Client: The site on this bacterial class I SAM-dependent methyltransferase offers a strand edge, with hydrophobic side chains lying beside charges of both signs. How can a minibinder cover the greasy surface while satisfying the polar groups?

The target: MTDTAEAPAIVPYEFSRDWFSGNVPTWRQIIDKNKPRRILEIGSFEGRSTVWMIEHCTVAAQGDVEITCIDTWDGGIEHQKGGQIETSMPDVERRFNANIEIAQGKTPHKAEITRMKMYSNLALAKLIAEGKTEYFDLVYVDGSHQAPDVLIDAVMSFQVLKVGGIMIFDDYLWSMDRPGTQDVLKMPKPAIDAFMNIFQRKMNIFMGAPIGQLYTRKINP

The starting binder: MNMIFEYLKDGSLKTVDAEGDEDGVEITLYDDSDDSKSSFTVDLDDYLRMDIDELIQLIEEKFKI

This is the structural model for those sequences.
Amino acid sequence: MTDTAEAPAIVPYEFSRDWFSGNVPTWRQIIDKNKPRRILEIGSFEGRSTVWMIEHCTVAAQGDVEITCIDTWDGGIEHQKGGQIETSMPDVERRFNANIEIAQGKTPHKAEITRMKMYSNLALAKLIAEGKTEYFDLVYVDGSHQAPDVLIDAVMSFQVLKVGGIMIFDDYLWSMDRPGTQDVLKMPKPAIDAFMNIFQRKMNIFMGAPIGQLYTRKINP
Amino acid sequence: MNMIFEYLKDGSLKTVDAEGDEDGVEITLYDDSDDSKSSFTVDLDDYLRMDIDELIQLIEEKFKI
């Protein structure tokens, strides 16, 4: 312990893309009010949302947090060669790991990060089998954009989310195709709509936020 | 059909009840913040075709949220 030591050096995060910063005003309101401490993130990429949560959730909760990060770091169809957003996935994983280490060094409270480098359906099944049902305070669904995968993520995430917990769906209105040519089964929206319509007695929907992500709360088991 | 919306700004609940028959759907908003009740009617086929984002937008427009 070095209670009189010099301040830690400020090391900048390394990101190649920013798909998160526009959501911060809404996330701040949710995080400040709900103060989640057990967090599941499906889809971490370079860790921009992950480090934001490390920094802000430890402050909001005034205590330790844990974040489980599920990602293959193999990329989706859009990241592969010839895809809409071709990306070096080894560089993404390297940036994630480096960014996490930087964020963990900045907060006065412990942020325990668990990496599950596997497909989300398998990771969620593993968490359920380990008894982590109604365990997380917040689940961020930000993985595959393919509707069948999103539906699996939503339904299985519901199992691990506590009653009163928050589920956030990224990319609700996202499409890889141009307007008028969309393949709806390659987008999250049909899955999120189906999930919410079927689970409507178990989930509240937030309103008064910009619609690009969908923000929800589990209200019944 | 009964759906509960939570207003992000203050956490107030806005219960939306949809009741109807073959001729139309009456959407009633019960606003927890001022204990008020408002309603409007939509065509049944229009209601059944609405996605979640469309329903949110319609409610926000009709009740000026």

Consultant: The binder lays its first strand against target residues N204 to M207, while its second helix covers neighboring hydrophobic side chains. All structures and binding effects here are computed, and none has been checked by experiment. Each design is built on the running best and compared with it.

Client: What does E6L do? Binder E6, in the first strand, forms backbone hydrogen bonds with target I205 and M207, rests against F206 and makes a salt bridge with R217.

Consultant: It is predicted to be strongly deleterious, so the start remains the running best. No reliable bound arrangement emerges. Leucine could still pair its backbone, which suggests that the missing carboxylate beside R217 is the problem.

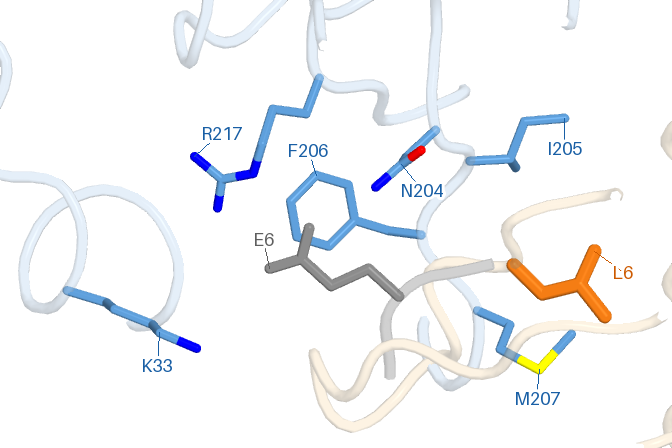
E6L overlaid on the earlier pose near target F206 and R217, with the old side chain gray, the new one orange and target residues blue. The close-ups each come from a single predicted structure, whose polar contacts are dashed; the description keeps to bonds found in a majority of the models.

Client: What about L13D? Binder L13 sits in a loop without lasting target contact.

Consultant: This is predicted to be beneficial and becomes the running best. D13 also makes no lasting contact. Elsewhere, the backbone of binder I52 gains a hydrogen bond to target D193, while binder E60 loses one to the backbone of target G208. Aspartate may suit an exposed loop better, but the contacts give no clear explanation.

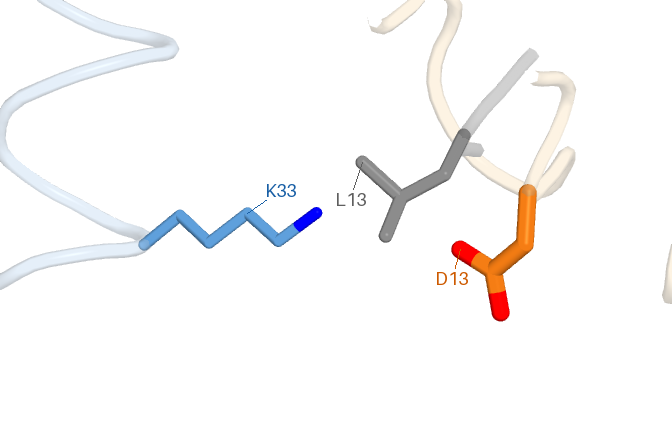
L13D near target K33, with the old binder overlaid on the new pose.

Client: And M3R+E60Q? Binder M3, in the first strand, touches target Q200 and I205. Binder E60, in the second helix, lies against target M207.

Consultant: The pair is predicted to be beneficial, and both changes carry forward. R3 keeps those contacts and adds hydrogen bonds to target N197 and the backbone of M196. Q60 stays against M207 and restores the bond to G208. Both side chains can donate hydrogen bonds, which plausibly helps, though neither can be credited alone.

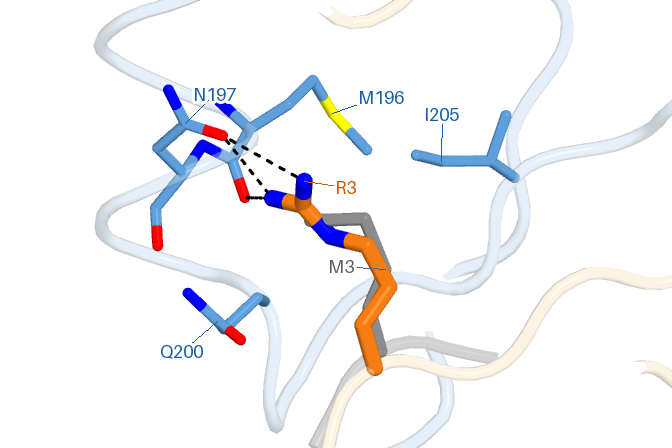
M3R beside target M196, N197, Q200 and I205.

Client: How does K64G fare? Binder K64, in the tail, has no consistent target contact.

Consultant: The change is predicted to be neutral and is not kept. G64 likewise stays clear, and a contact gained between binder L8 and target T26 brings no evident advantage.

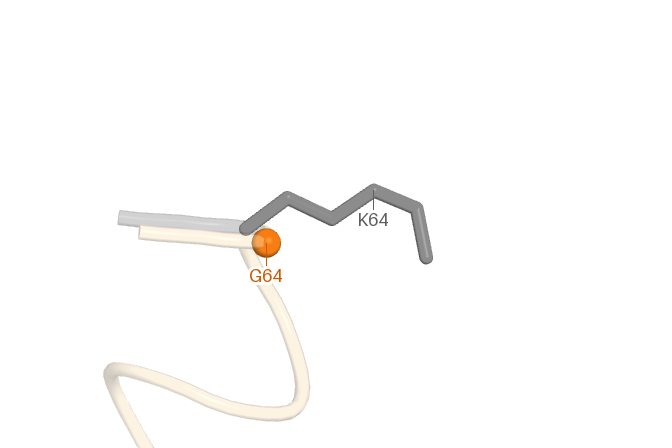
K64G, with no target residue close enough to draw.

Client: What about E6L+V16T? Binder E6 now also hydrogen-bonds to target N204, and binder V16, in the second strand, touches target M207.

Consultant: Together they are predicted to be strongly deleterious and are dropped. The model finds no dependable placement. E6L did this alone earlier, so the effect of V16T is unknown.

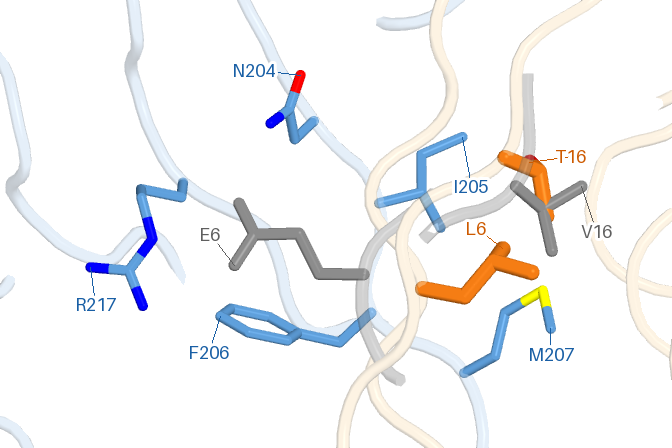
E6L+V16T overlaid on the earlier pose near target M207 and R217.

Client: And E6P, replacing the same strand residue that engages target N204 to M207 and R217?

Consultant: Proline is predicted to be strongly deleterious too, with no convincing complex, and E6 stays. It lacks both the carboxylate and the backbone NH used in strand pairing. Since leucine has that NH and also fares badly, losing glutamate is the likely common cause.

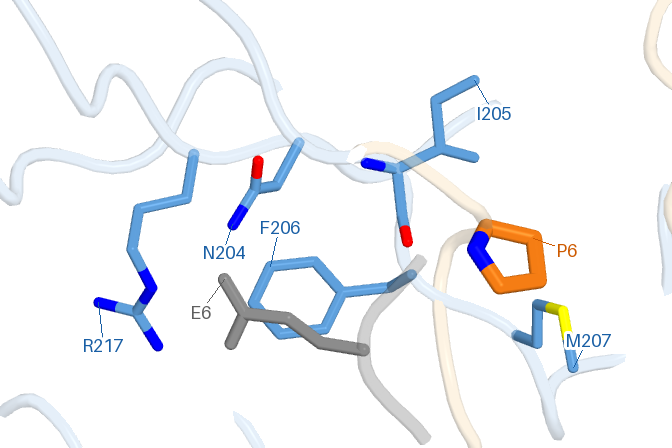
E6P overlaid on the earlier pose near target I205, M207 and R217.

Client: What does L48D do? Binder L48 is in the first helix, with no regular target contact.

Consultant: It is predicted to be beneficial and joins the running best. D48 makes no regular contact either, and binder R3, D51 and I52 lose packing against target Q200, D193 and L214, respectively. The contacts do not explain the gain, though a polar side chain may suit this position.

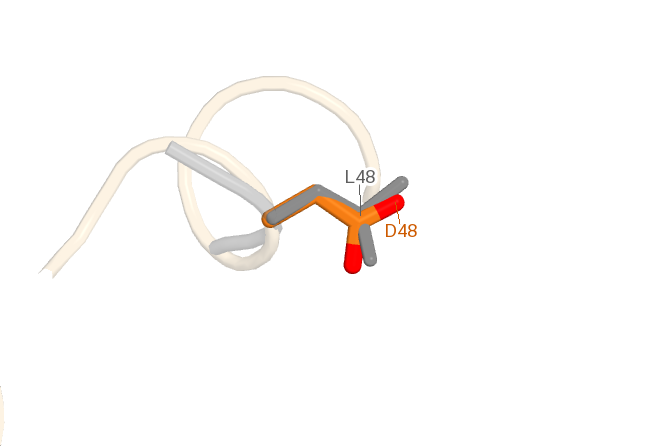
L48D, with no target residue close enough to draw.

Client: How about K64G on this background, where the binder's tail lysine still has no steady partner?

Consultant: Again it is predicted to be neutral and is left out. Glycine gains no contact, so this side chain seems to matter little.

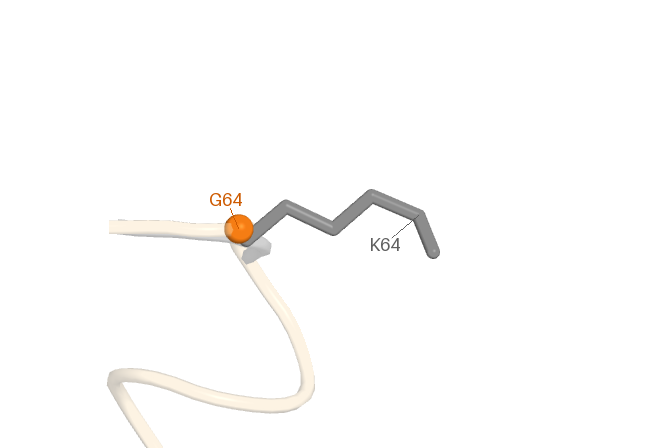
K64G, with no target residue within drawing range.

Client: And I4Y+D51N? Binder I4, in the first strand, leans on target N204 and pairs its backbone with I205. Binder D51, in a loop, forms a salt bridge with target K189 but lies near the like-charged D193.

Consultant: This combination is predicted to be deleterious and is set aside. Y4 keeps the backbone pairing but loses N204, while N51 touches D193 and gives up the salt bridge. Those losses may outweigh relief from repulsion and the contacts gained by the binder's second helix, but the blame cannot be divided.

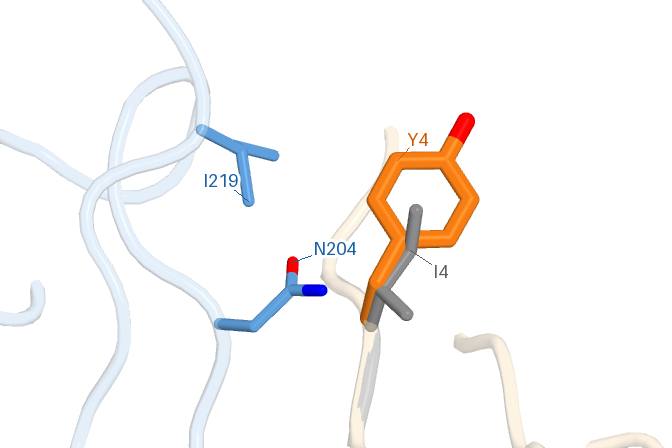
I4Y beside target N204 and I219.

Client: What of D21E+L58F? Binder D21 is in the second strand and L58 in the second helix, neither in sustained contact with the target.

Consultant: They are predicted to be beneficial together, and both enter the running best. Neither new residue engages the target. Phenylalanine might improve packing within the binder, but the interface offers no explanation, and either change could be responsible.

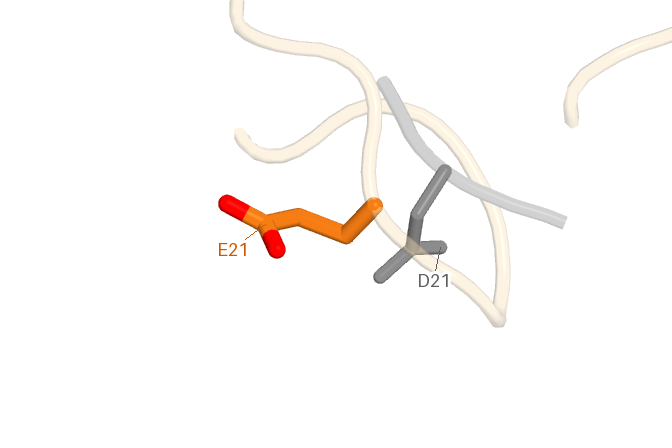
D21E, with no target residue close enough to draw.

Client: And D43E, in a binder loop without lasting target contact?

Consultant: That is predicted to be neutral, so D43 stays. Glutamate preserves the charge and finds no partner either.

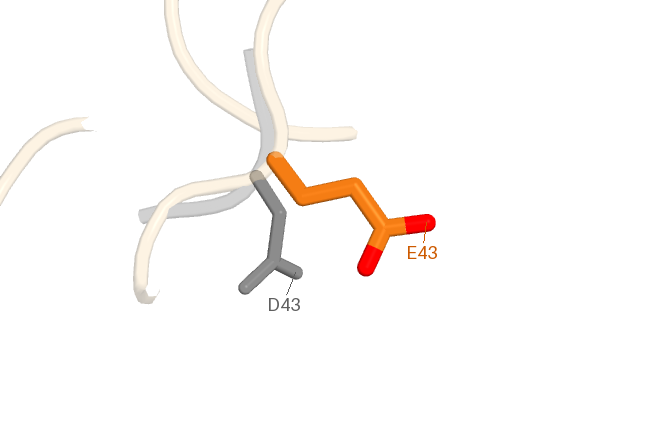
D43E, with no target residue close enough to draw.

Client: What about N2S+D53A? Binder N2, in the first strand, grazes target Q200. Binder D53, in the second helix, touches target Y172 and I211 and forms a salt bridge with K189.

Consultant: The pair is predicted to be strongly deleterious and is discarded. No trustworthy bound structure results. Alanine cannot form the salt bridge, but this design cannot show whether that is the cause.

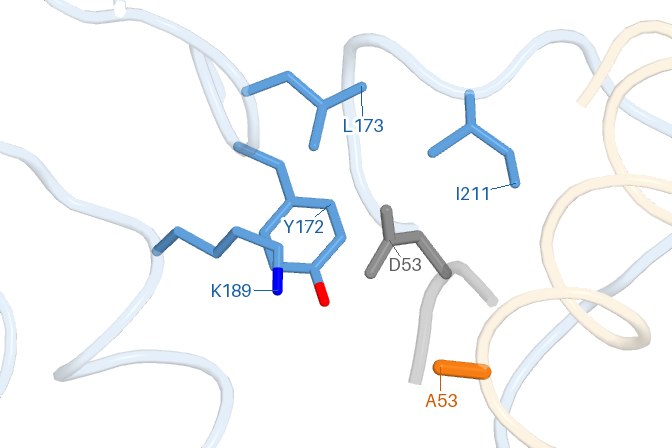
D53A overlaid on the earlier pose near target Y172, K189 and I211.

Client: And N2S+I52F? Binder N2 only brushes target Q200, while binder I52, in the second helix, sits against target M196 and I205.

Consultant: These are predicted to be deleterious, leaving the running best unchanged. S2 still brushes Q200, and F52 extends its contacts to target D193 and N197. Binder R3 loses its hydrogen bond to N197, gaining one to the target's M203 backbone. The larger ring may displace the arginine, although N2S could contribute.

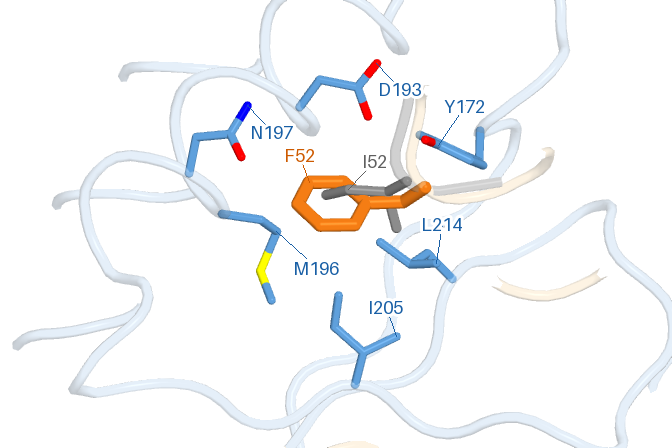
I52F among target D193, M196, N197 and I205.

Client: How does E6K+I56L fare? Binder E6 holds target N204 and R217 alongside its strand pairing, and binder I56, in the second helix, covers target M207 and I211.

Consultant: It is predicted to be strongly deleterious, yields no credible placement and is not kept. Lysine would put a positive charge beside R217, and every replacement tried for E6 removes its carboxylate. I56L cannot be judged separately.

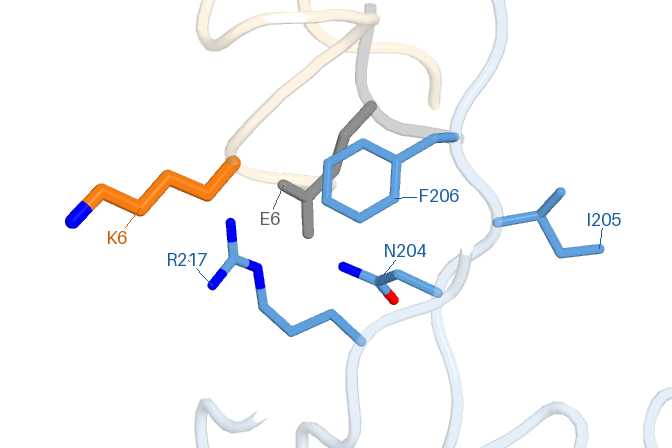
E6K overlaid on the earlier pose near target N204 and R217.

Client: What about S12L? Binder S12 is a loop residue with no persistent target contact.

Consultant: This is predicted to be strongly deleterious, so serine stays. The bound arrangement becomes uncertain, which no direct contact explains. Leucine might disturb the turn following the pairing strand.

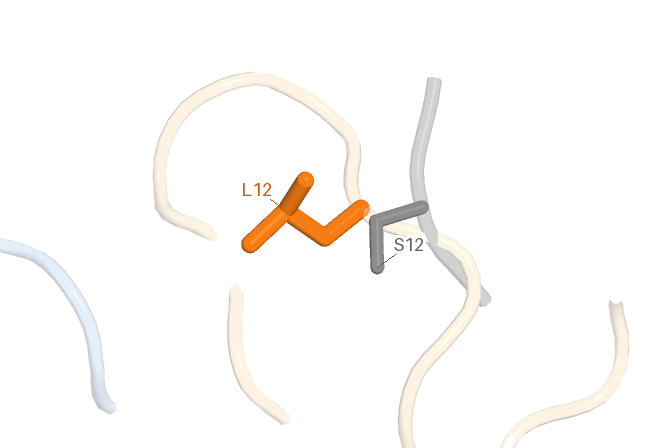
S12L overlaid on the earlier pose, with no target residue close enough to draw.

Client: And D53A+Q57E? Binder D53 meets target Y172, K189 and I211, while Q57, in the same helix, just reaches I211.

Consultant: The combination is predicted to be neutral and is not adopted. A53 retains only I211, and E57 now rests against it too. Either the salt bridge is dispensable or E57 compensates.

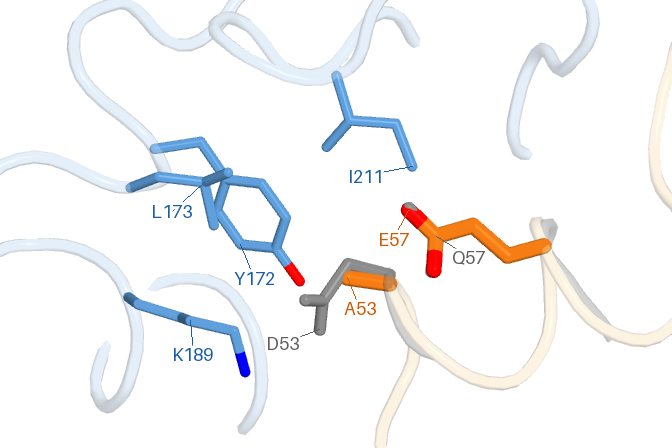
D53A+Q57E near target Y172, K189 and I211.

Client: What does D53A do alone, given those same contacts with target Y172, K189 and I211?

Consultant: It is also predicted to be neutral, and D53 stays. A53 touches only I211, while binder K9 and I52 pick up target G208 and D193. This salt bridge therefore seems dispensable, perhaps because binder D51 also pairs with K189. The result for N2S+D53A probably reflects N2S or the combination.

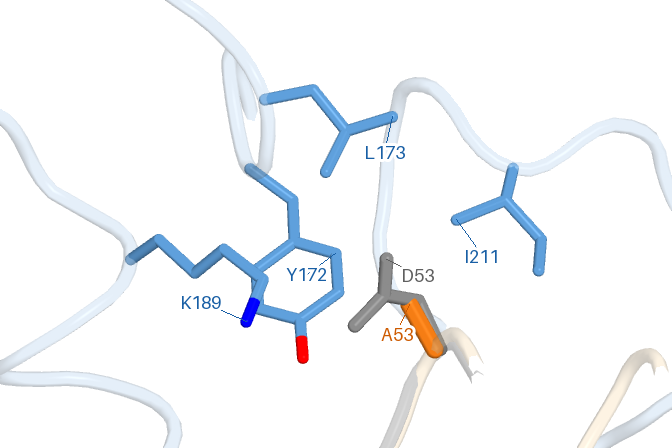
D53A near target Y172, L173, K189 and I211.

Client: Which design is best overall?

Consultant: The one carrying M3R+L13D+D21E+L48D+L58F+E60Q is predicted to be far better than the start, with a confidently modelled interface.

Its sequence: MNRIFEYLKDGSDKTVDAEGEEDGVEITLYDDSDDSKSSFTVDLDDYDRMDIDELIQFIQEKFKI

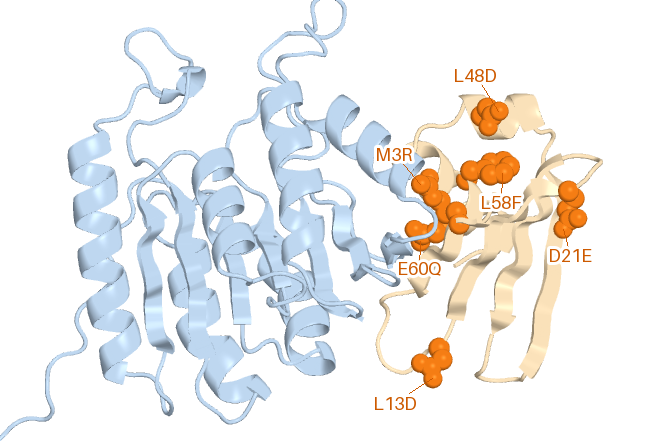
The final complex, with the target pale blue, the binder pale orange and side chains that differ from the start as orange spheres.

Client: So what does this target want from a binder?

Consultant: The predictions favor a strand, binder I4 to L8, paired with target I205 and M207, with glutamate at position 6 facing target R217. Hydrophobic binder residues F5, I52, I56 and I59 cover target M196, I205, M207 and I211, while L8 meets F206. At the margins, hydrogen-bond donors R3 and Q60 are favored as a pair, reaching target N197 and the backbones of M196 and G208. Binder D51 supplies an acid for target K189, whereas position 53 tolerates alanine.

Outside the interface, the predictions favor aspartate at binder positions 13 and 48, and E21 together with F58. They argue against replacing E6 or putting leucine at 12, and against I4Y+D51N, N2S+I52F and N2S+D53A as combinations.